Biochemist: The target is the phenylalanyl-tRNA synthetase alpha subunit from the Bacteroidota/Chlorobiota group, possibly a single domain of it: MKKDIEFPQIENVFVTIAKNEEKDMWQVYLLNRHQEQLDTVMVTSKGYGKKGGKEQKTSVLRHMIPQIEPGEYALIEPIDQQVFHLNNEYWVSFFIKGQLYDKKYIFVPETIIQDNLSFIKELGMQGVLHQ

The starting nanobody, numbered sequentially like the target, is: QVQLQESGGGLVQPGGSLRLSCAASGFTVSDAVMGWFRQAPGKEREFVAASYWELGTTNYADSVKGRFTISTDNAKNTVYLQMNSLNSGDTAVYYCAALFWDDGDGDPNGVRAYWGQGTQVTVSS

The two are predicted to dock like this:
């Protein structure tokens, strides 16, 4: 019964945590490397995990981005490296025309480290790219 | 109980105007992303317009930009779609939608969508 419901799959829509060297800050972006425009992008972000054996959670933040053209990107939010020891979750939903898509992106601890950075051409920044 | 009821559809001549209404109950429209979609016979449903009152943001499909305007009356808990310069390509059933962040411990969707029953718009040549 439940496998009779097929959720649409989407590729080439990425979340990245990137270092903006000019502003000396880390920022989270949504990148549209898909061929279609994303409409009515809705994002929920939250952090969770442990620090010193104690459970820690961040606030839950919500974002709405009206549209993202193919090949373009949008800033979701700044992020403080003090939370990189948490799981940083981004739940992203959008329409491509009339079809709703959603996808969850989780940056686990150890993901946002120097060895994992790569150049993100659309941003001109070093970052960790999540698909 | 989230409920959406569209009204204001009808028959209109090319170049004419209509205003659609979507009366909402069971939630406050300013708390949701409110949208309009349409479906012509034999075609897939397509996006028309959306707004999020809390951030003052709106977006439109390219085919309706400059002709359609989405707006909200929070006192009446109602969302509108003002449609101007109508042409035959605008003939469709128009649906109101309410989109909510599903950001609790629930899984798997980040957004939950609720749909109205639709209102017919016919642009006769």
């Amino acid at each position: 019964m439940k496998k009779d419901i097929e959720f649409p799959q989407i590729e080439n829509v990425f979340v990245t945590i990137a270092k903006n060297e000019e502003k000396d800050m880390w920022q989270v972006y949504l990148l549209n490397r898909h061929q279609e425009q994303l409409d009515t992008v809705m994002v929920t972000s939250k952090g969770y995990g442990k620090k010193g054996g104690k459970e820690q959670k961040t606030s839950v933040l919500r974002h709405m981005i009206p549209q993202i053209e193919p090949g373009e990107y949008a800033l979701i939010e700044p992020i403080d490296q003090q939370v990189f020891h948490l799981n940083n979750e981004y739940w992203v939903s959008f329409f491509i025309k009339g079809q709703l898509y959603d996808k969850k992106y989780i940056f686990v601890p150890e993901t946002i480290i120097q060895d994992n950075l790569s150049f993100i051409k659309e941003l001109g920044m070093q970052g960790v790219l999540h698909q | 109980q989230v409920q959406l009821q569209e009204s204001g559809g009808g028959l209109v001549q090319p170049g004419g105007s209509l205003r659609l209404s979507c009366a909402a109950s069971g939630f406050t429209v300013s708390d949701a992303v409110m949208g309009w979609f349409r479906q012509a016979p034999g075609k897939e449903r397509e996006f028309v317009a959306a707004s999020y009152w809390e951030l003052g943001t709106t977006n439109y499909a390219d085919s309706v930009k400059g002709r359609f305007t989405i707006s909200t009356d929070n006192a009446k808990n109602t969302v509108y779609l003002q449609m101007n310069s109508l042409n035959s390509g605008d003939t469709a059933v128009y649906y109101c939608a309410a989109l909510f962040w599903d950001d609790g411990d629930g899984d798997p969707n980040g957004v939950r969508a609720y749909w109205g029953q639709g209102t017919q718009v016919t642009v006769s040549s």

Structural biologist: All structures and outcomes here are computed predictions, with no laboratory measurement behind them.

Biochemist: What does the first trial, p.Asp103Val in the binder's CDR3, do?

Structural biologist: It is predicted to leave binding about the same, so the starting design remains the baseline. Aspartate forms a salt bridge with target Arg62 and rests against Val60, while valine only grazes the target's Thr44 and Val60. The salt bridge appears dispensable here.

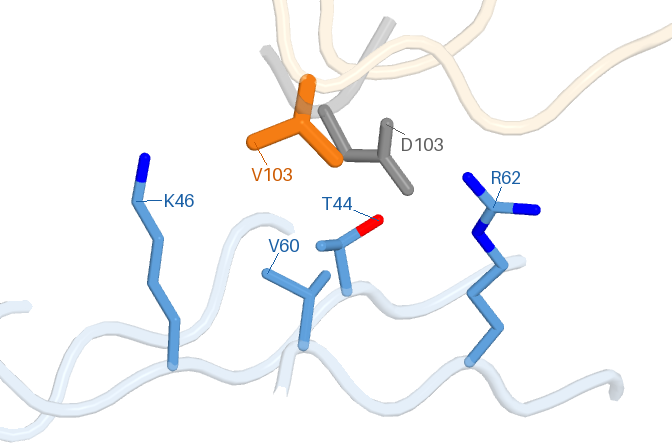
The p.Asp103Val swap near target Val60 and Arg62, with the old side chain gray, the new one orange and target residues blue. Only one of the repeated predictions is pictured each time, with dashes for its possible hydrogen bonds; the text follows the consensus of the predictions, so the two can differ.

Biochemist: And p.Ala113Leu, also in CDR3?

Structural biologist: That is predicted to improve binding, and it becomes the baseline. Alanine has no lasting contact, whereas leucine reaches target Phe95 and Leu100. Covering that hydrophobic patch probably helps, though the binder's Tyr60 also gains a backbone hydrogen bond to target Gln67.

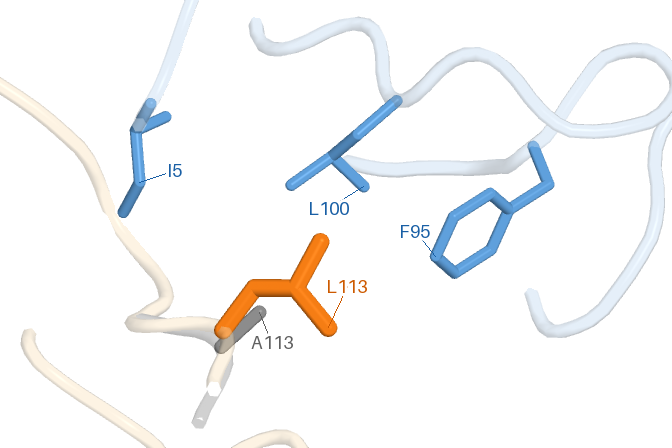
The p.Ala113Leu swap with target Phe95 and Leu100.

Biochemist: How about p.Leu99Val in the same loop?

Structural biologist: Predicted binding hardly changes, and leucine stays. Both hydrophobic side chains meet target Met42 and Phe95. The binder's Asp103 and Asp105 lose contacts with target Thr44 and Lys46, respectively, at no evident cost.

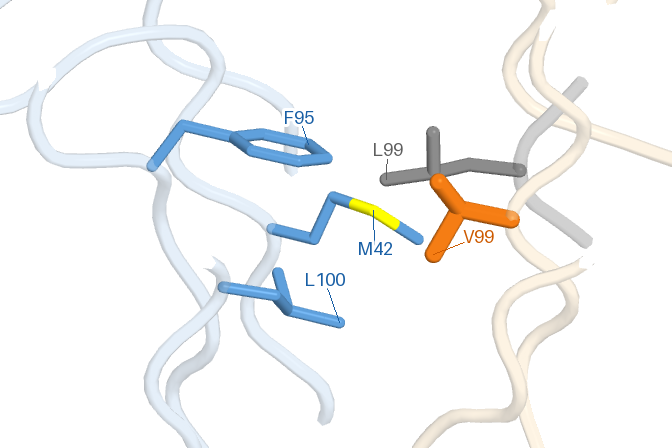
The p.Leu99Val swap with target Met42 and Phe95.

Biochemist: What happens with p.Thr57Val in CDR2?

Structural biologist: The swap is predicted to be roughly neutral and is not kept. Threonine skims target Met64 and Pro66, and valine, with a methyl replacing the hydroxyl, sits more snugly against both. The binder's Val33 loses Met64, however, which may offset that.

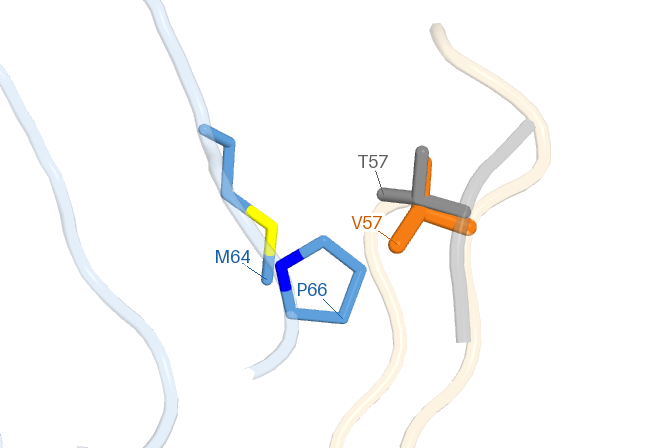
The p.Thr57Val swap with target Met64 and Pro66.

Biochemist: What about p.Trp101Gln in CDR3?

Structural biologist: It is predicted to impair binding severely, so tryptophan stays. The ring lies against target Met42, Val43, Arg62 and His63. Glutamine instead hydrogen-bonds to the target's Thr44 and Ser93 and the backbone of Met42 and Trp91. Those bonds apparently cannot replace a broad aromatic surface.

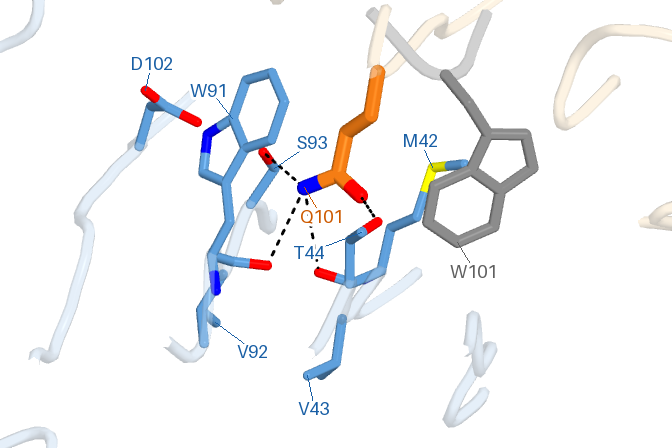
The p.Trp101Gln swap with target Met42, Val43, Thr44, Trp91 and Ser93.

Biochemist: Back at binder position 113, what does p.Leu113Val do?

Structural biologist: Little difference in binding is predicted, and the baseline keeps leucine. Valine gives up target Phe95 and only brushes Leu100, while the binder's Trp101 picks up target Met64. So leucine's full reach may not be essential, and the contacts only partly explain its advantage over alanine.

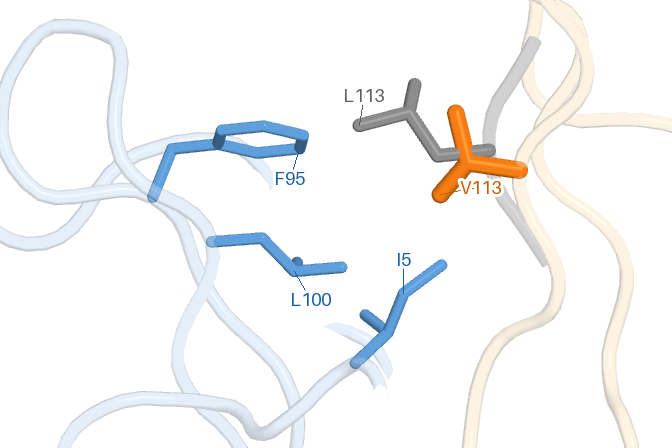
The p.Leu113Val swap with target Phe95 and Leu100.

Biochemist: And p.Gly110Ser in CDR3?

Structural biologist: Binding is predicted to hold steady, so the baseline stands. Serine retains glycine's backbone hydrogen bond to target Asp102, adds a side-chain bond to it and touches target Trp91. Meanwhile the binder's Leu99 loses target Phe95. A small polar group seems to fit without net benefit.

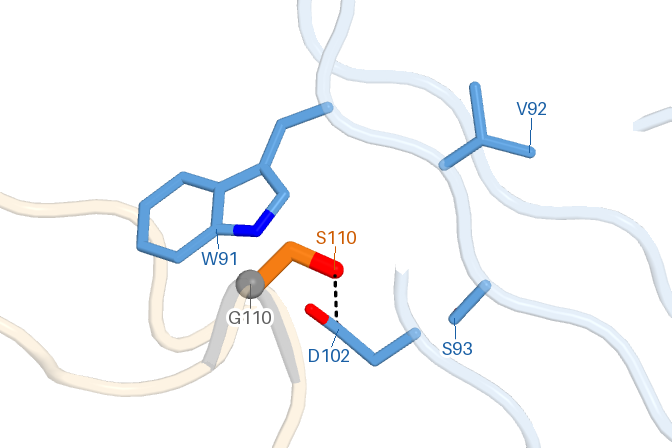
The p.Gly110Ser swap with target Trp91 and Asp102.

Biochemist: What about its neighbor, p.Asn109Gly?

Structural biologist: This swap is predicted to boost binding greatly and joins Leu113 in the baseline. Asparagine leans on target Phe7 and Asp102, whereas glycine hydrogen-bonds through its backbone to target Lys2. The binder's Tyr52 also gains a hydrogen bond to target Thr40, and its Arg45 meets target Gly98, though some other contacts go. Glycine's flexibility may let CDR3 settle differently, with effects across the interface.

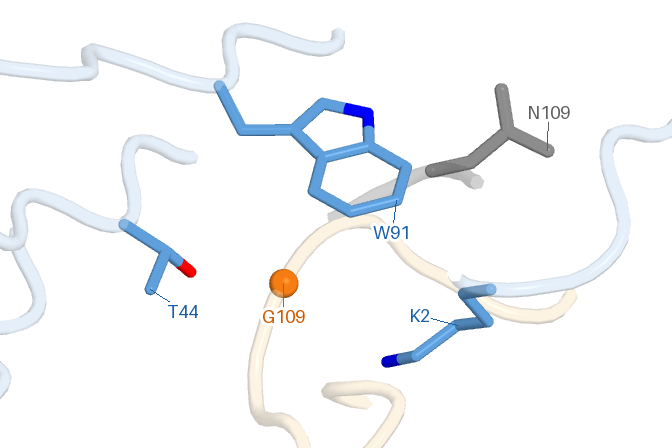
The p.Asn109Gly swap with target Lys2, Thr44 and Trp91, the old binder laid onto the new pose.

Biochemist: How does p.Tyr52Met in CDR2 fare?

Structural biologist: It is predicted to diminish binding and is dropped. Tyrosine nestles against target Thr40, Met64 and Pro66, hydrogen-bonding to Thr40 and the Pro66 backbone. Methionine keeps the nonpolar contacts and adds target Ile65, but loses the hydrogen bonds. That suggests the hydroxyl matters, although the ring is gone too.

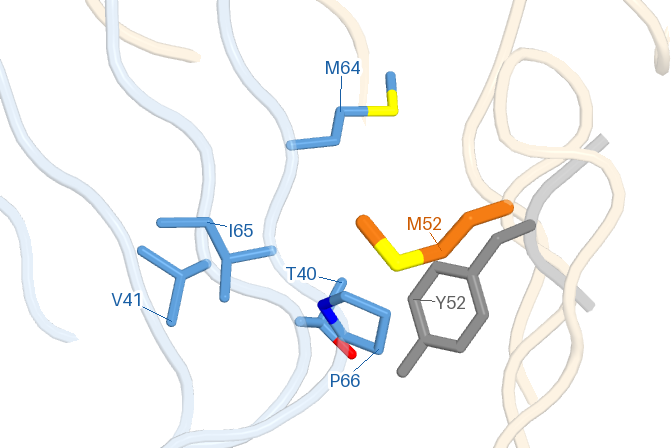
The p.Tyr52Met swap with target Thr40, Met64, Ile65 and Pro66.

Biochemist: And p.Arg112Ser in CDR3?

Structural biologist: Serine is predicted to impair binding, so arginine remains. Neither makes a persistent contact with the target, leaving the result unexplained by contacts. Arginine might support the shape of this acidic loop, but that is conjecture.

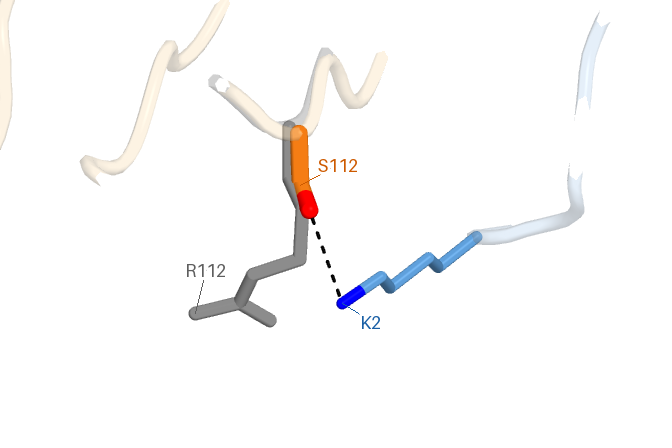
The p.Arg112Ser swap with target Lys2.

Biochemist: What comes of p.Val111His next door?

Structural biologist: It is predicted to diminish binding sharply, and the baseline is unchanged. Valine tucks against target Met42, Ser93 and Leu100. Histidine loses Leu100 while hydrogen-bonding to the target's Thr44, Ser93 and Asp102. The pose shifts, and the binder's Tyr52 leaves target Thr40. The ring is probably too bulky or polar for this spot.

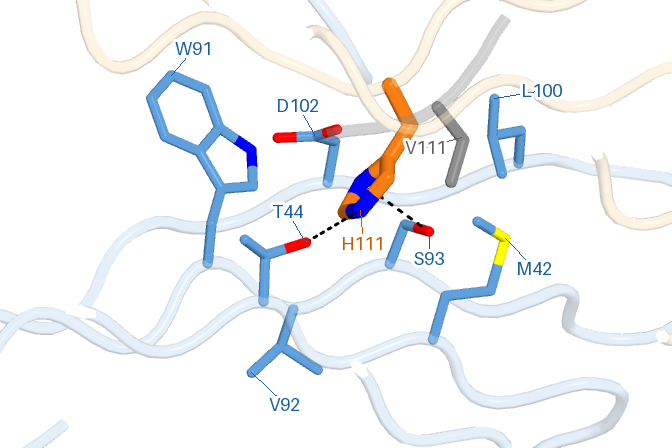
The p.Val111His swap with target Met42, Thr44, Ser93, Leu100 and Asp102.

Biochemist: What does p.Asp107Glu in CDR3 do?

Structural biologist: It too is predicted to impair binding heavily and is set aside. Aspartate makes a salt bridge with target Lys46 and a backbone hydrogen bond to target Lys2. Glutamate loses both, merely grazing target Trp91, and the binder shifts position. The charge is the same, so side-chain length likely matters.

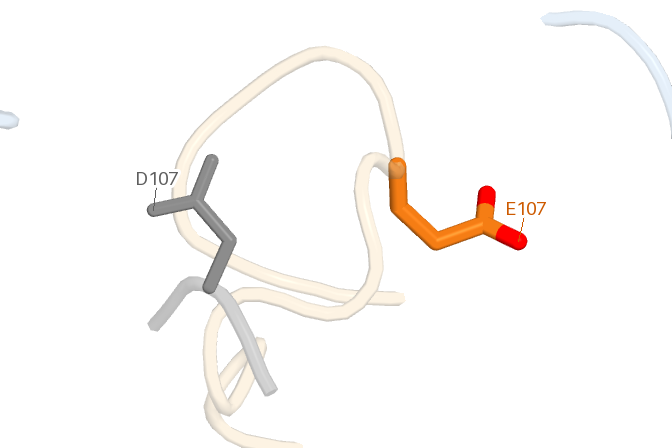
The p.Asp107Glu swap, with the old binder laid onto the new pose and no target residue close enough to be drawn.

Biochemist: What about p.Leu99Val on the present baseline?

Structural biologist: Now it is predicted to diminish binding substantially, so leucine stays. Valine keeps target Met42 and even adds Phe95, so the local contacts don't explain the drop. Elsewhere, the binder's Arg45, Leu55 and Val111 lose target Gly98, Pro66 and Leu100, respectively. The arrangement that comes with Gly109 seems less tolerant of this swap.

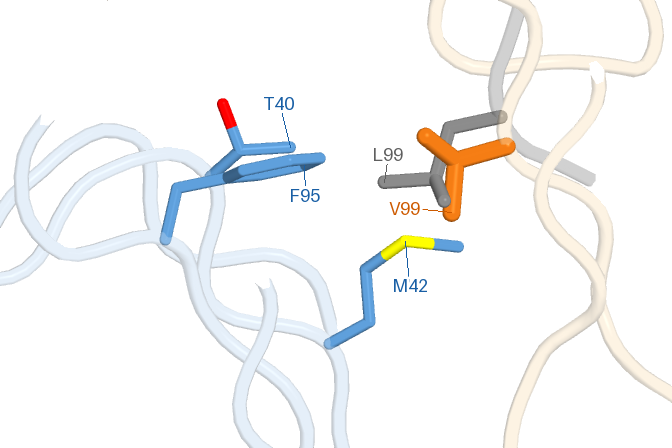
The p.Leu99Val swap with target Thr40, Met42 and Phe95.

Biochemist: And p.Leu55Tyr in CDR2?

Structural biologist: Tyrosine is predicted to impair binding and is not carried forward. Leucine touches target Met64 and Pro66, but tyrosine keeps only Met64, which the binder's Val33 and Trp101 then lose. The larger ring may disturb how these side chains share that methionine.

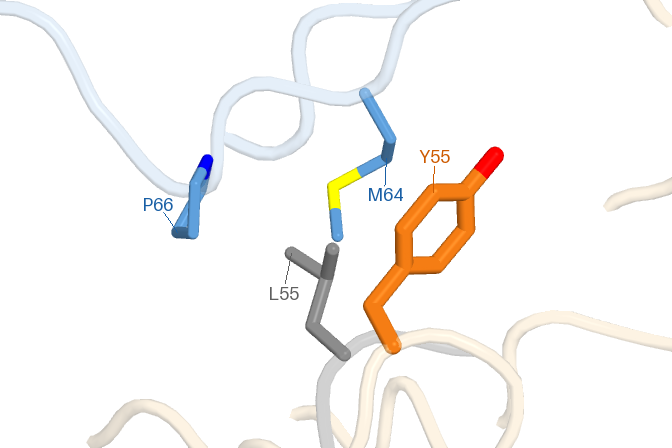
The p.Leu55Tyr swap with target Met64 and Pro66.

Biochemist: How does p.Thr57Val do with Gly109 present?

Structural biologist: Here it is predicted to diminish binding steeply, and threonine stays. Threonine only skims target Pro66, while valine again presses against Met64 and Pro66. But the binder's Tyr52 loses its hydrogen bonds to target Thr40 and the Pro66 backbone. Valine may unsettle that tyrosine, whose bond to Thr40 is absent from the earlier baseline.

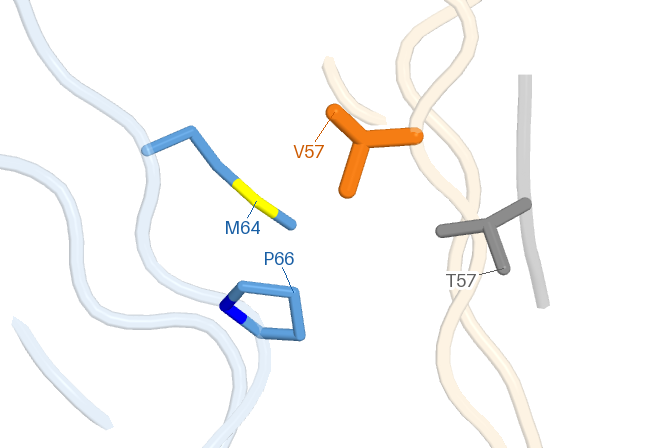
The p.Thr57Val swap with target Met64 and Pro66.

Biochemist: Which design comes out best overall?

Structural biologist: The one carrying p.Asn109Gly/p.Ala113Leu, which is predicted to improve binding greatly over the start and has a confidently modelled interface. Its sequence is: QVQLQESGGGLVQPGGSLRLSCAASGFTVSDAVMGWFRQAPGKEREFVAASYWELGTTNYADSVKGRFTISTDNAKNTVYLQMNSLNSGDTAVYYCAALFWDDGDGDPGGVRLYWGQGTQVTVSS

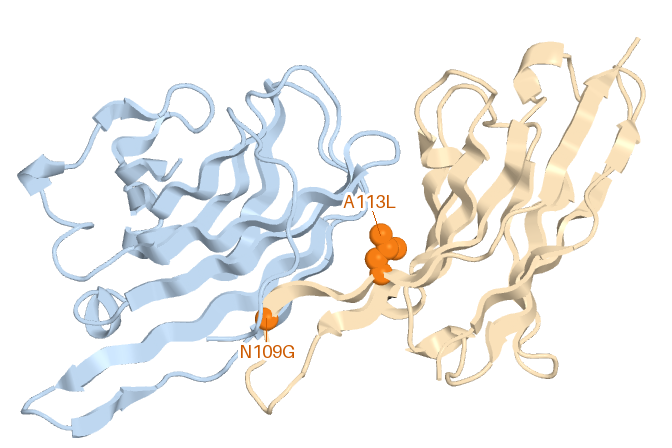
The final complex, with the target pale blue, the binder pale orange and the changed residues shown as orange spheres.

Biochemist: So what does this target want from a binder?

Structural biologist: The predictions favor hydrophobic cover for the target's Met42, Met64, Pro66, Phe95 and Leu100. On the binder, that means a broad aromatic at Trp101, a compact nonpolar Val111, and leucines at 55, 99 and 113, with framework Phe37 and Trp115 also meeting target Phe95.

They also favor precisely placed polar groups: binder Tyr52 bonding to target Thr40 and the Pro66 backbone, the short Asp107 pairing with target Lys46, and a flexible Gly109 by target Lys2. Binder Arg112 is worth keeping despite its lack of steady contacts. Binder positions 103 and 110 look more forgiving, at least before Gly109 is introduced.

The predictions argue against trading nonpolar fit for hydrogen bonds at binder positions 101 and 111, larger side chains like those tried at 55 and 107, and valine at 57 or 99 alongside Gly109. A swap that is neutral on one baseline can be costly on another.